# Substitutions in a nanobody against a mannitol repressor

The target was the mannitol repressor from Xanthomonadales, possibly a single domain of it.

Target sequence: MRGQQVYPGHPDAYAHFAQFEDAFRTESDRGVAVLSMCVIEELLNERISNIVGTHSPEMVKVLAPPGRWSVLADAATMLGLLSPAERDDLKVLIKIRNWFAHKAMESLAFDHADVIDHLSRLKIYERFQVNGPAPINPRERFLNGVAAIYLIICMRDGVPPFEQQSDLHMSAT

Starting nanobody (numbered sequentially, not by an antibody scheme): QVQLVESGGGLVQAGGSLRLSCAASGSISSSIFVGWYRQAPGKQRELVAAIIPFLGPYYADSVKGRFTLSRDNAKNTVYLQMNSLKPEDTAVYYCNVVERRNYWGQGTQVTVSS

The predicted pose of the binder on its target:
């Protein structure tokens, strides 16, 4: 099988999900939290702009104001990019990102009790852990949440705007 | 922009093998999800095999050990090797690739006769 990659249950089979893993492999916990959420922000801005920007560029500034994560999450839900439960999970991820972003002085880590408490509120993980063991590594739990939100938005590409969505479940599509 | 075309389906006797191919019209090397779904008549579409971000490969319990997902980025093609086929594997099989957008193929019929 020339040039073919086989996906057994071996960890090396995950290596070509390269964009998130390679970009963040050596990044600090703070860097991961801030930078991975930038990926979500960029995607949401693009989707919101595609939905409303051709009709009202000014509305893009209202629905996706820079740095206003709560506004962005609610706008995404209103426009049908997220279900209410998925928005709630996104807001948990935002709280963790803000925890890392607003503490200027110290080496911070995902295993801090405050971060673990926030992570315990995520429910999106249940939809995306169908056959594997639950990750106990808090950094992986955060990145799984980010990746799941990213995937959900991508899977709703082309869905009519302004429809409230039910949660996506990978195992019961 | 990316179009997916499935091939390799057909009629096969129980115990046989088929390899499904999903050819993409553009690069899939940066995709964050690659998967195969199937839908039998009158049933809901189900996920059969996938590479899921940070969770690795997934196989439905009904196909574990019999089906193998693979990808050839040079050919922009995803494969599903299906061995030890059973009549209950009869379905239309759909390729799904997610990058920034969600891409679906048109499906390929697999029929397993007893």
């Amino acid at each position: 099988m020339r040039g073919q990659q086989v996906y057994p249950g071996h960890p090396d089979a995950y290596a070509h999900f390269a964009q998130f893993e390679d970009a963040f492999r050596t990044e600090s916990d703070r860097g991961v939290a801030v930078l991975s959420m930038c990926v979500i922000e960029e995607l949401l801005n693009e989707r919101i702009s595609n939905i409303v920007g051709t009709h009202s560029p000014e509305m893009v500034k209202v629905l996706a104001p820079p740095g206003r994560w709560s506004v962005l999450a609610d706008a995404a839900t209103m426009l049908g990019l997220l279900s209410p439960a998925e928005r709630d999970d996104l807001k948990v991820l935002i709280k963790i990102r803000n925890w890392f972003a607003h503490k200027a002085m110290e080496s911070l880590a995902f295993d801090h009790a405050d971060v673990i408490d926030h992570l315990s509120r995520l429910k999106i993980y249940e939809r995306f852990q169908v056959n594997g063991p639950a990750p106990i590594n808090p950094r992986e739990r955060f990145l799984n949440g980010v990746a799941a939100i990213y995937l959900i938005i991508c899977m709703r590409d082309g869905v009519p705007p302004f429809e409230q969505q039910s949660d996506l479940h990978m195992s019961a599509t | 922009q990316v179009q997916l075309v499935e091939s390799g389906g057909g009629l096969v006797q129980a115990g046989g093998s088929l390899r499904l191919s999903c050819a993409a019209s553009g690069s899939i090397s940066s995709s964050i999800f690659v998967g195969w779904y199937r839908q039998a008549p009158g049933k809901q579409r189900e996920l059969v095999a996938a590479i899921i971000p940070f969770l690795g490969p997934y196989y439905a319990d009904s196909v574990k050990g019999r089906f193998t997902l693979s990808r050839d980025n040079a050919k922009n093609t995803v494969y599903l090797q299906m061995n030890s086929l059973k009549p209950e594997d009869t379905a239309v099989y759909y390729c799904n690739v997610v990058e920034r957008r969600n891409y679906w193929g048109q499906g390929t019929q697999v029929t397993v006769s007893s």

All structures and binding outcomes here were computed, and none was measured.

## Trial 1: Y58S + V98L

The binder's Y58 (CDR2) and V98 (CDR3) had no assignable contacts, because the starting design could not be placed reliably on the target. Substituting both was predicted to impair binding. The variant's placement was just as uncertain, leaving the loss unexplained, and the start remained the working design.

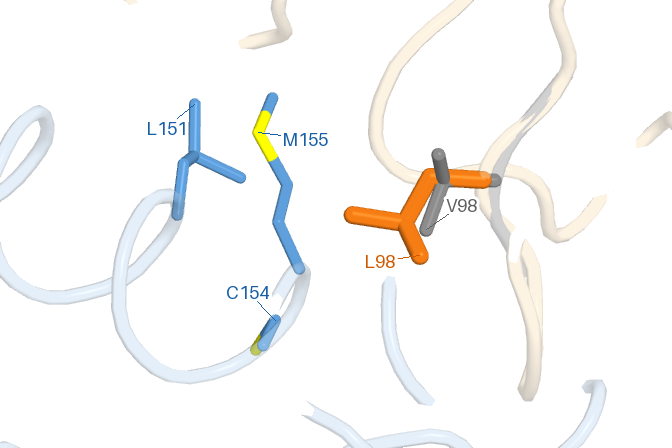
V98L near target L151, C154 and M155, with the old binder overlaid on the new pose (old side chain gray, new orange, target residues blue). In every panel, a dashed line is a polar contact in that particular model; some don't hold up in repeat predictions, and the text doesn't count them.

## Trial 2: I51L + L55M

The binder's I51 and L55, both in CDR2, likewise had no known partners. This variant outperformed in silico and became the working design. A credible pose emerged, with L51 against target Y7 and A15, and M55 against target V130. The reshaped nonpolar side chains may have fitted these residues better.

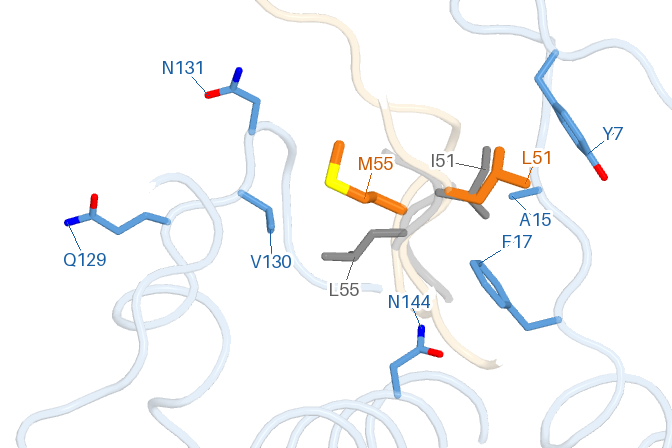
I51L and L55M with target Y7, A15 and V130.

## Trial 3: F33Y + P53G

In CDR1, F33 lay against target L151, M155 and M170, while P53 in CDR2 met target F17, A147 and L151. The result was a large predicted loss, with no reliable pose. A hydroxyl may have suited that greasy patch poorly, or glycine may have removed both packing and loop rigidity.

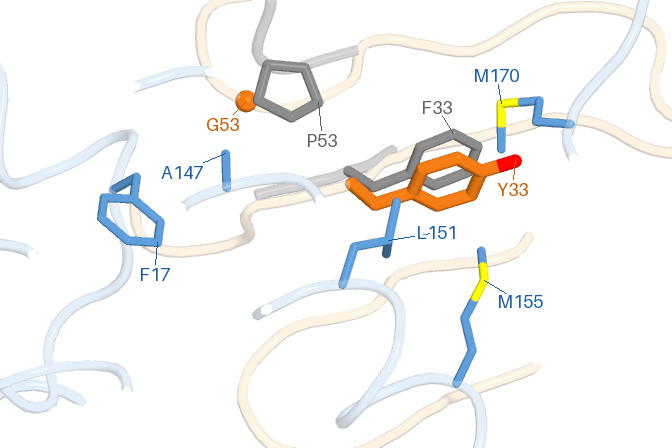
F33Y and P53G with target F17, A147, L151, M155 and M170.

## Trial 4: F33L + G56N

F33 was substituted again at the target's L151, M155 and M170 patch, together with CDR2's G56, which grazed target A13 and Y14. The variant was predicted to bind far more weakly and could not be placed with confidence. Leucine might have filled the patch less well, but asparagine could equally have been responsible.

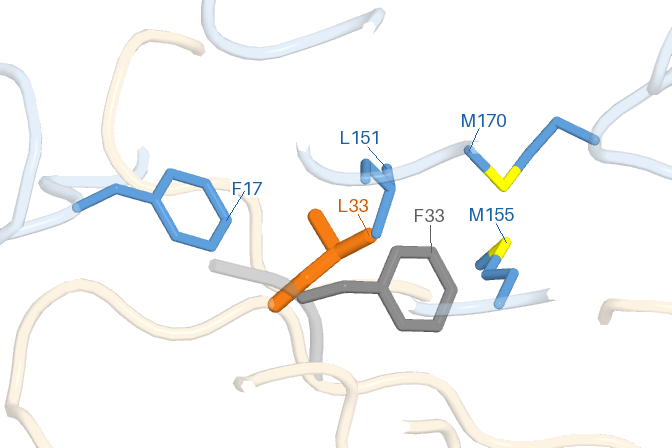
F33L overlaid on the earlier pose, beside target L151, M155 and M170.

## Trial 5: F54G + P57I

In CDR2, F54 nestled among target Y125, F128, V130, N144 and A148, and P57 rested on target Y7, A13 and Y14. The pair underperformed badly in silico, and the pose became uncertain. Deleting a well-surrounded aromatic ring was a plausible cause, as was losing proline's constraint on the loop.

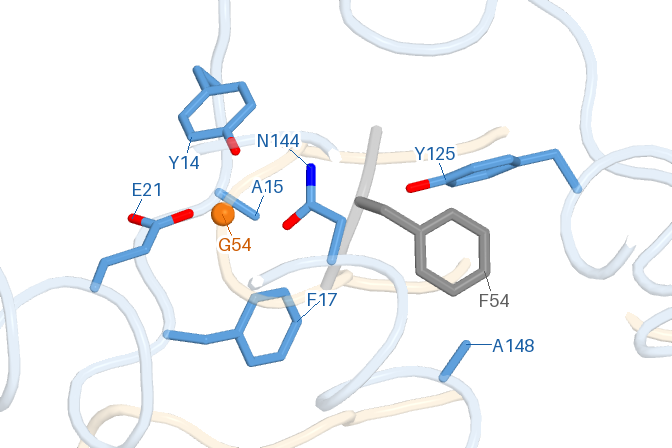
F54G overlaid on the earlier pose, near target Y125, N144 and A148.

## Trial 6: L51I + N102A

Binder L51 touched target Y7 and A15. N102 in CDR3 leaned on target M155 and hydrogen-bonded to its backbone, while its own backbone bonded to target D157. The substitutions were predicted to impair binding, and no dependable pose remained. Alanine could not supply the side-chain hydrogen bond, and isoleucine undid part of trial 2, so either may have mattered.

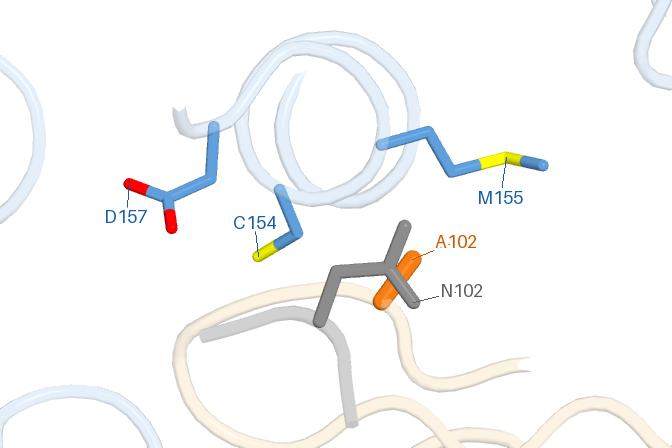
N102A with target C154, M155 and D157.

## Trial 7: S29Y + E99Q

S29 in CDR1 had no consistent target contact, and E99 in CDR3 only brushed target Y150 and C154. The variant was predicted to bind more tightly and became the working design. Neither new side chain added a contact, so the cause was unclear. The pose shifted, however: binder F54 reached target E21 and left F128 and A148, while binder P53 left target L151.

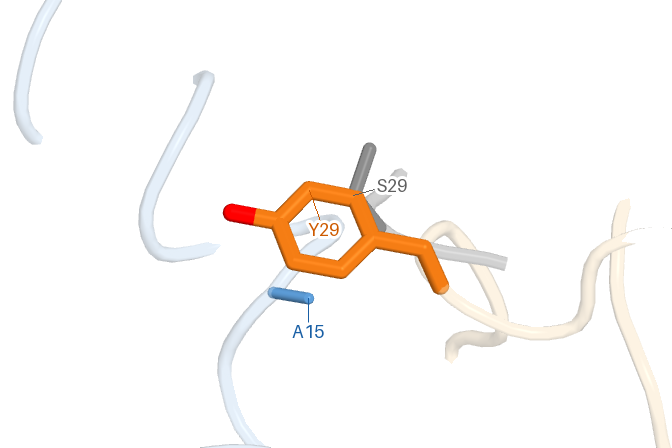
S29Y with target A15.

## Trial 8: S30D + F33M

Within CDR1, S30 made no lasting contact, and F33 now sat on target L151 and M170. These substitutions brought a predicted gain and were carried forward. M33 kept both partners, and D30 skimmed target F17 and A18. In a shifted pose, binder L51 and P53 met target A15 and binder M55 met target V130, while binder F54 left target E21. Flexible methionine may have allowed this resettling while keeping the patch covered.

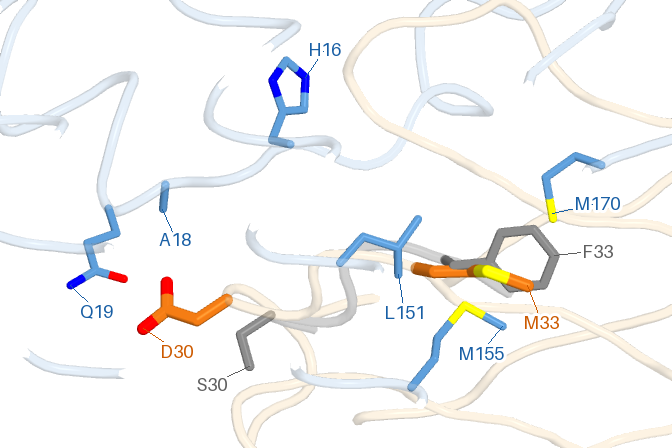
S30D and F33M with target A18, L151 and M170.

## Trial 9: S31T + I32L

Also in CDR1, S31 lightly touched target H16, and I32 pressed on target F17 and L151. The variant was expected to be a weaker binder. T31 grazed target Y14, A15 and H16, L32 added target Y150 and C154, and binder M33 gained target M155. However, binder Y29 lost target A18 and binder Y58 lost target A172, which may have outweighed the additions.

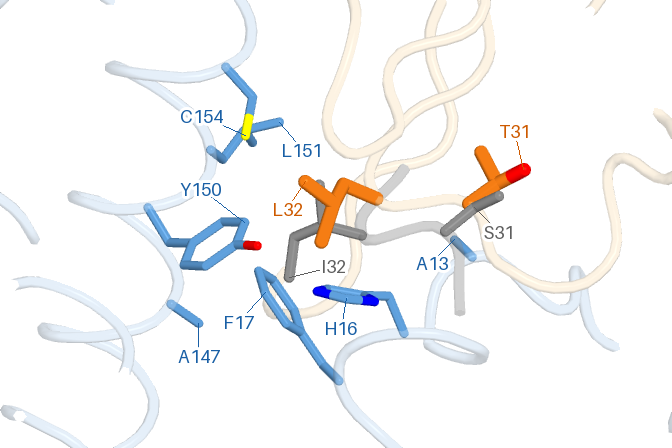
S31T and I32L with target H16, F17, Y150, L151 and C154.

## Trial 10: D30S + I32M

Binder D30 had marginal contact with target F17 and A18, and I32 bridged target F17 and L151. A large predicted loss followed, without a trustworthy pose. As both replacements of I32 had accompanied losses, its compact, β-branched shape may have suited the site, although neither was tested alone.

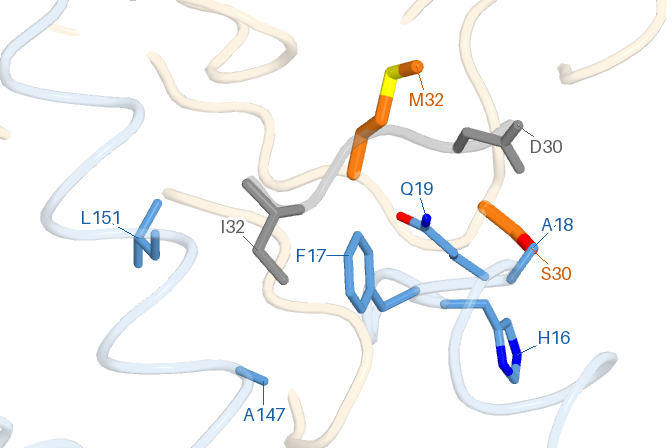
D30S and I32M overlaid on the earlier pose, near target F17, A18 and L151.

## Trial 11: Y29W + G56T

Binder Y29 rested on target A18, and G56 just reached target Y7 and Y14. The pair was predicted to impair binding severely, and the placement became unreliable. The larger indole may have fitted poorly, or branched threonine may have strained CDR2.

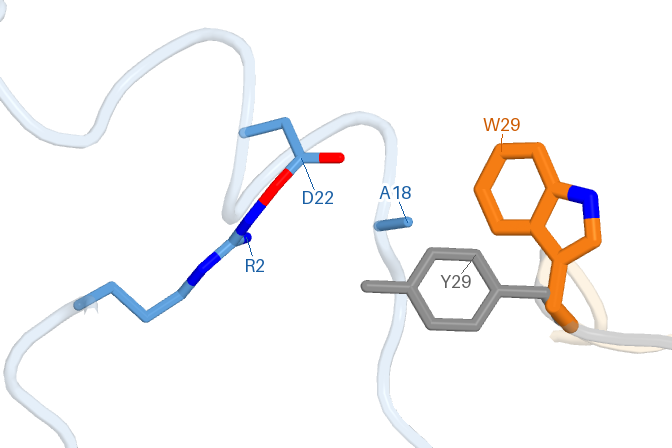
Y29W overlaid on the earlier pose, near target R2, A18 and D22.

## Trial 12: L51F + R100H

Binder L51 lay along target A13, Y14 and A15. R100 in CDR3 engaged a target helix, touching L43, forming a salt bridge with E46 and bonding through its backbone to R47. This variant underperformed in silico. F51 added target D12, H100 hydrogen-bonded to E46 and R47, and binder S31 and F54 gained contacts. The salt bridge and L43 contact disappeared, though, suggesting that short, mostly neutral histidine was a poor stand-in for arginine.

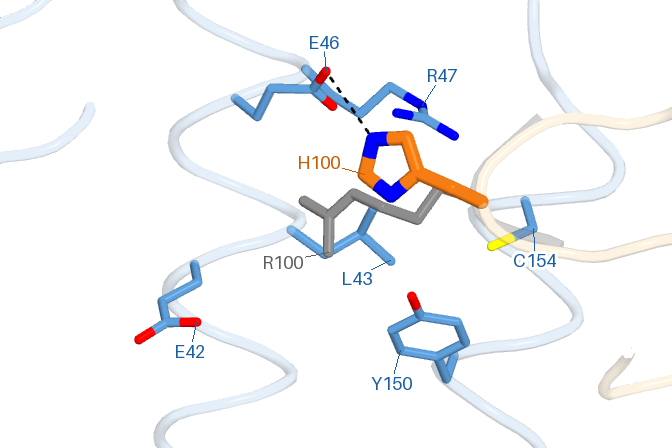
R100H with target L43, E46 and R47.

## Trial 13: D30Y + P53F

Binder D30 sat at the edge of target F17 and A18, and P53 lay against target A15 and F17. The variant was expected to be a much weaker binder. The pose moved, and Y30 met target A15 and made a backbone hydrogen bond to target H16. F53 only skimmed target Y14, A15 and H16, and binder L51 lost A15. Two bulky rings may have crowded this stretch of the target.

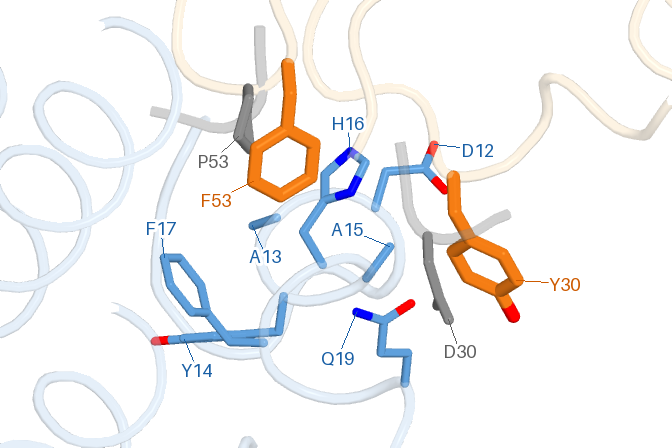
D30Y and P53F with target Y14, A15, H16 and F17.

## Trial 14: D30S + G56Q

Both old binder residues were peripheral, D30 beside target F17 and A18 and G56 beside target Y7 and Y14. The substitutions were predicted to improve binding, giving a new working design. S30 grazed target Q19, and Q56 had no stable partner. In a shifted pose, binder Y29 gained packing on target F17 and Q19 and a backbone-to-backbone hydrogen bond with Q19. Binder I32 left target F17, and binder L51 and P53 left target A15.

The benefit was probably indirect, through this repositioning. It also showed that position 56 did not require glycine, and made I32M the likelier cause in trial 10.

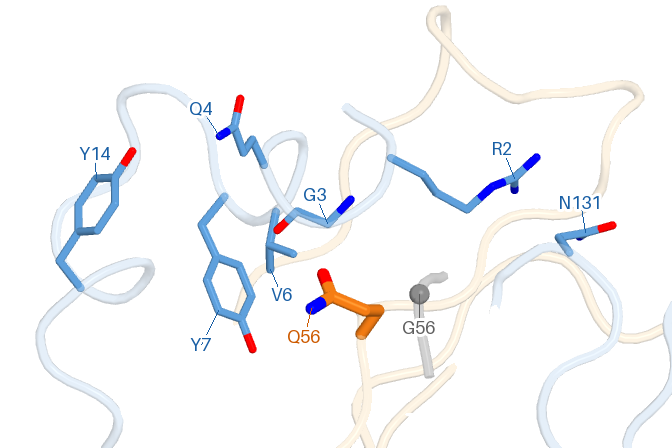
G56Q with target Y7, Y14 and N131.

## Trial 15: Y29S + Q56G

Binder Y29 now spanned target F17, A18, Q19 and D22, hydrogen-bonding to D22 and the Q19 backbone, while Q56 had no steady partner. Reverting both produced a large predicted loss and no convincing pose. Serine could not cover the same surface, a likely explanation, although an indirect role for Q56 remained possible.

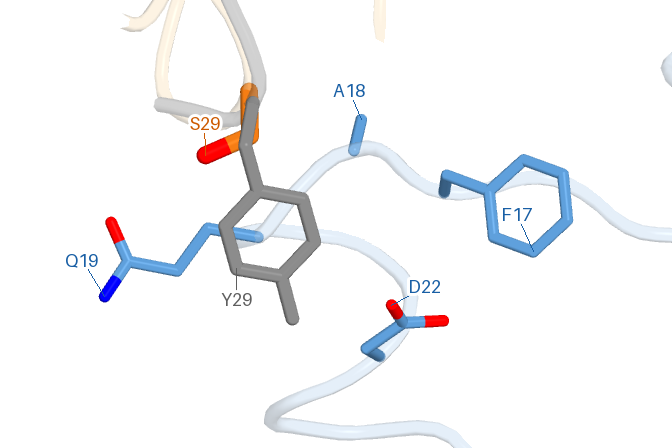
Y29S overlaid on the earlier pose, beside target F17, A18, Q19 and D22.

## The final design and the target's preferences

The best design came from trial 14 and carried S29Y, F33M, I51L, L55M, G56Q and E99Q. It was predicted to bind far more tightly than the start, with moderate confidence in the interface.

Final sequence: QVQLVESGGGLVQAGGSLRLSCAASGSIYSSIMVGWYRQAPGKQRELVAALIPFMQPYYADSVKGRFTLSRDNAKNTVYLQMNSLKPEDTAVYYCNVVQRRNYWGQGTQVTVSS

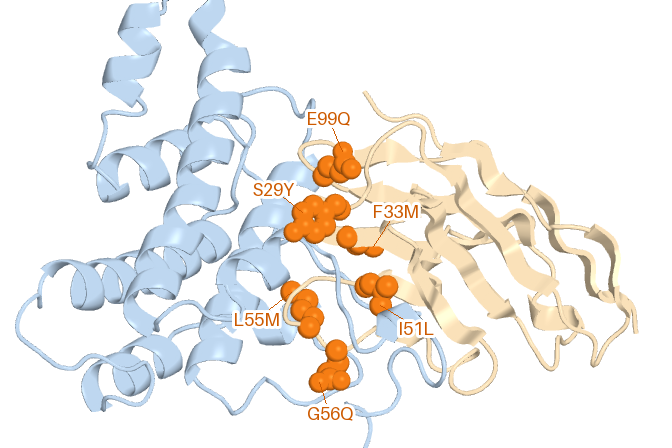
The whole final complex, with the target pale blue, the binder pale orange and side chains differing from the start as orange spheres.

The predictions favored nonpolar coverage of the target surface around L151. Binder I32, M33, I52 and V98 all touched that residue, and binder M33, L47 and I52 covered target M170. In CDR2, they favored leucine at 51 against target Y7, proline at 53 against F20 and E21, an aromatic ring at 54 against F20, E21, L143 and N144, and methionine at 55 against F128, N144 and A148.

Around this core, the models favored tyrosine at binder position 29, packing along target F17 to Q19 and bonding to D22, and a long positive side chain at 100 for target E46. Binder R101 paired with target D157, despite lying near the like charge of target R47. Binder Y59, S70 and N73 added hydrogen bonds to target N131, H10 and F17, respectively.

The predictions disfavored glycine at binder positions 53 or 54, bulky rings at 30 and 53 together, serine or tryptophan at 29 in the later poses, tyrosine or leucine at 33, and replacing I32 or R100. Because substitutions always came in pairs and the pose moved repeatedly, each single-position preference remained an inference.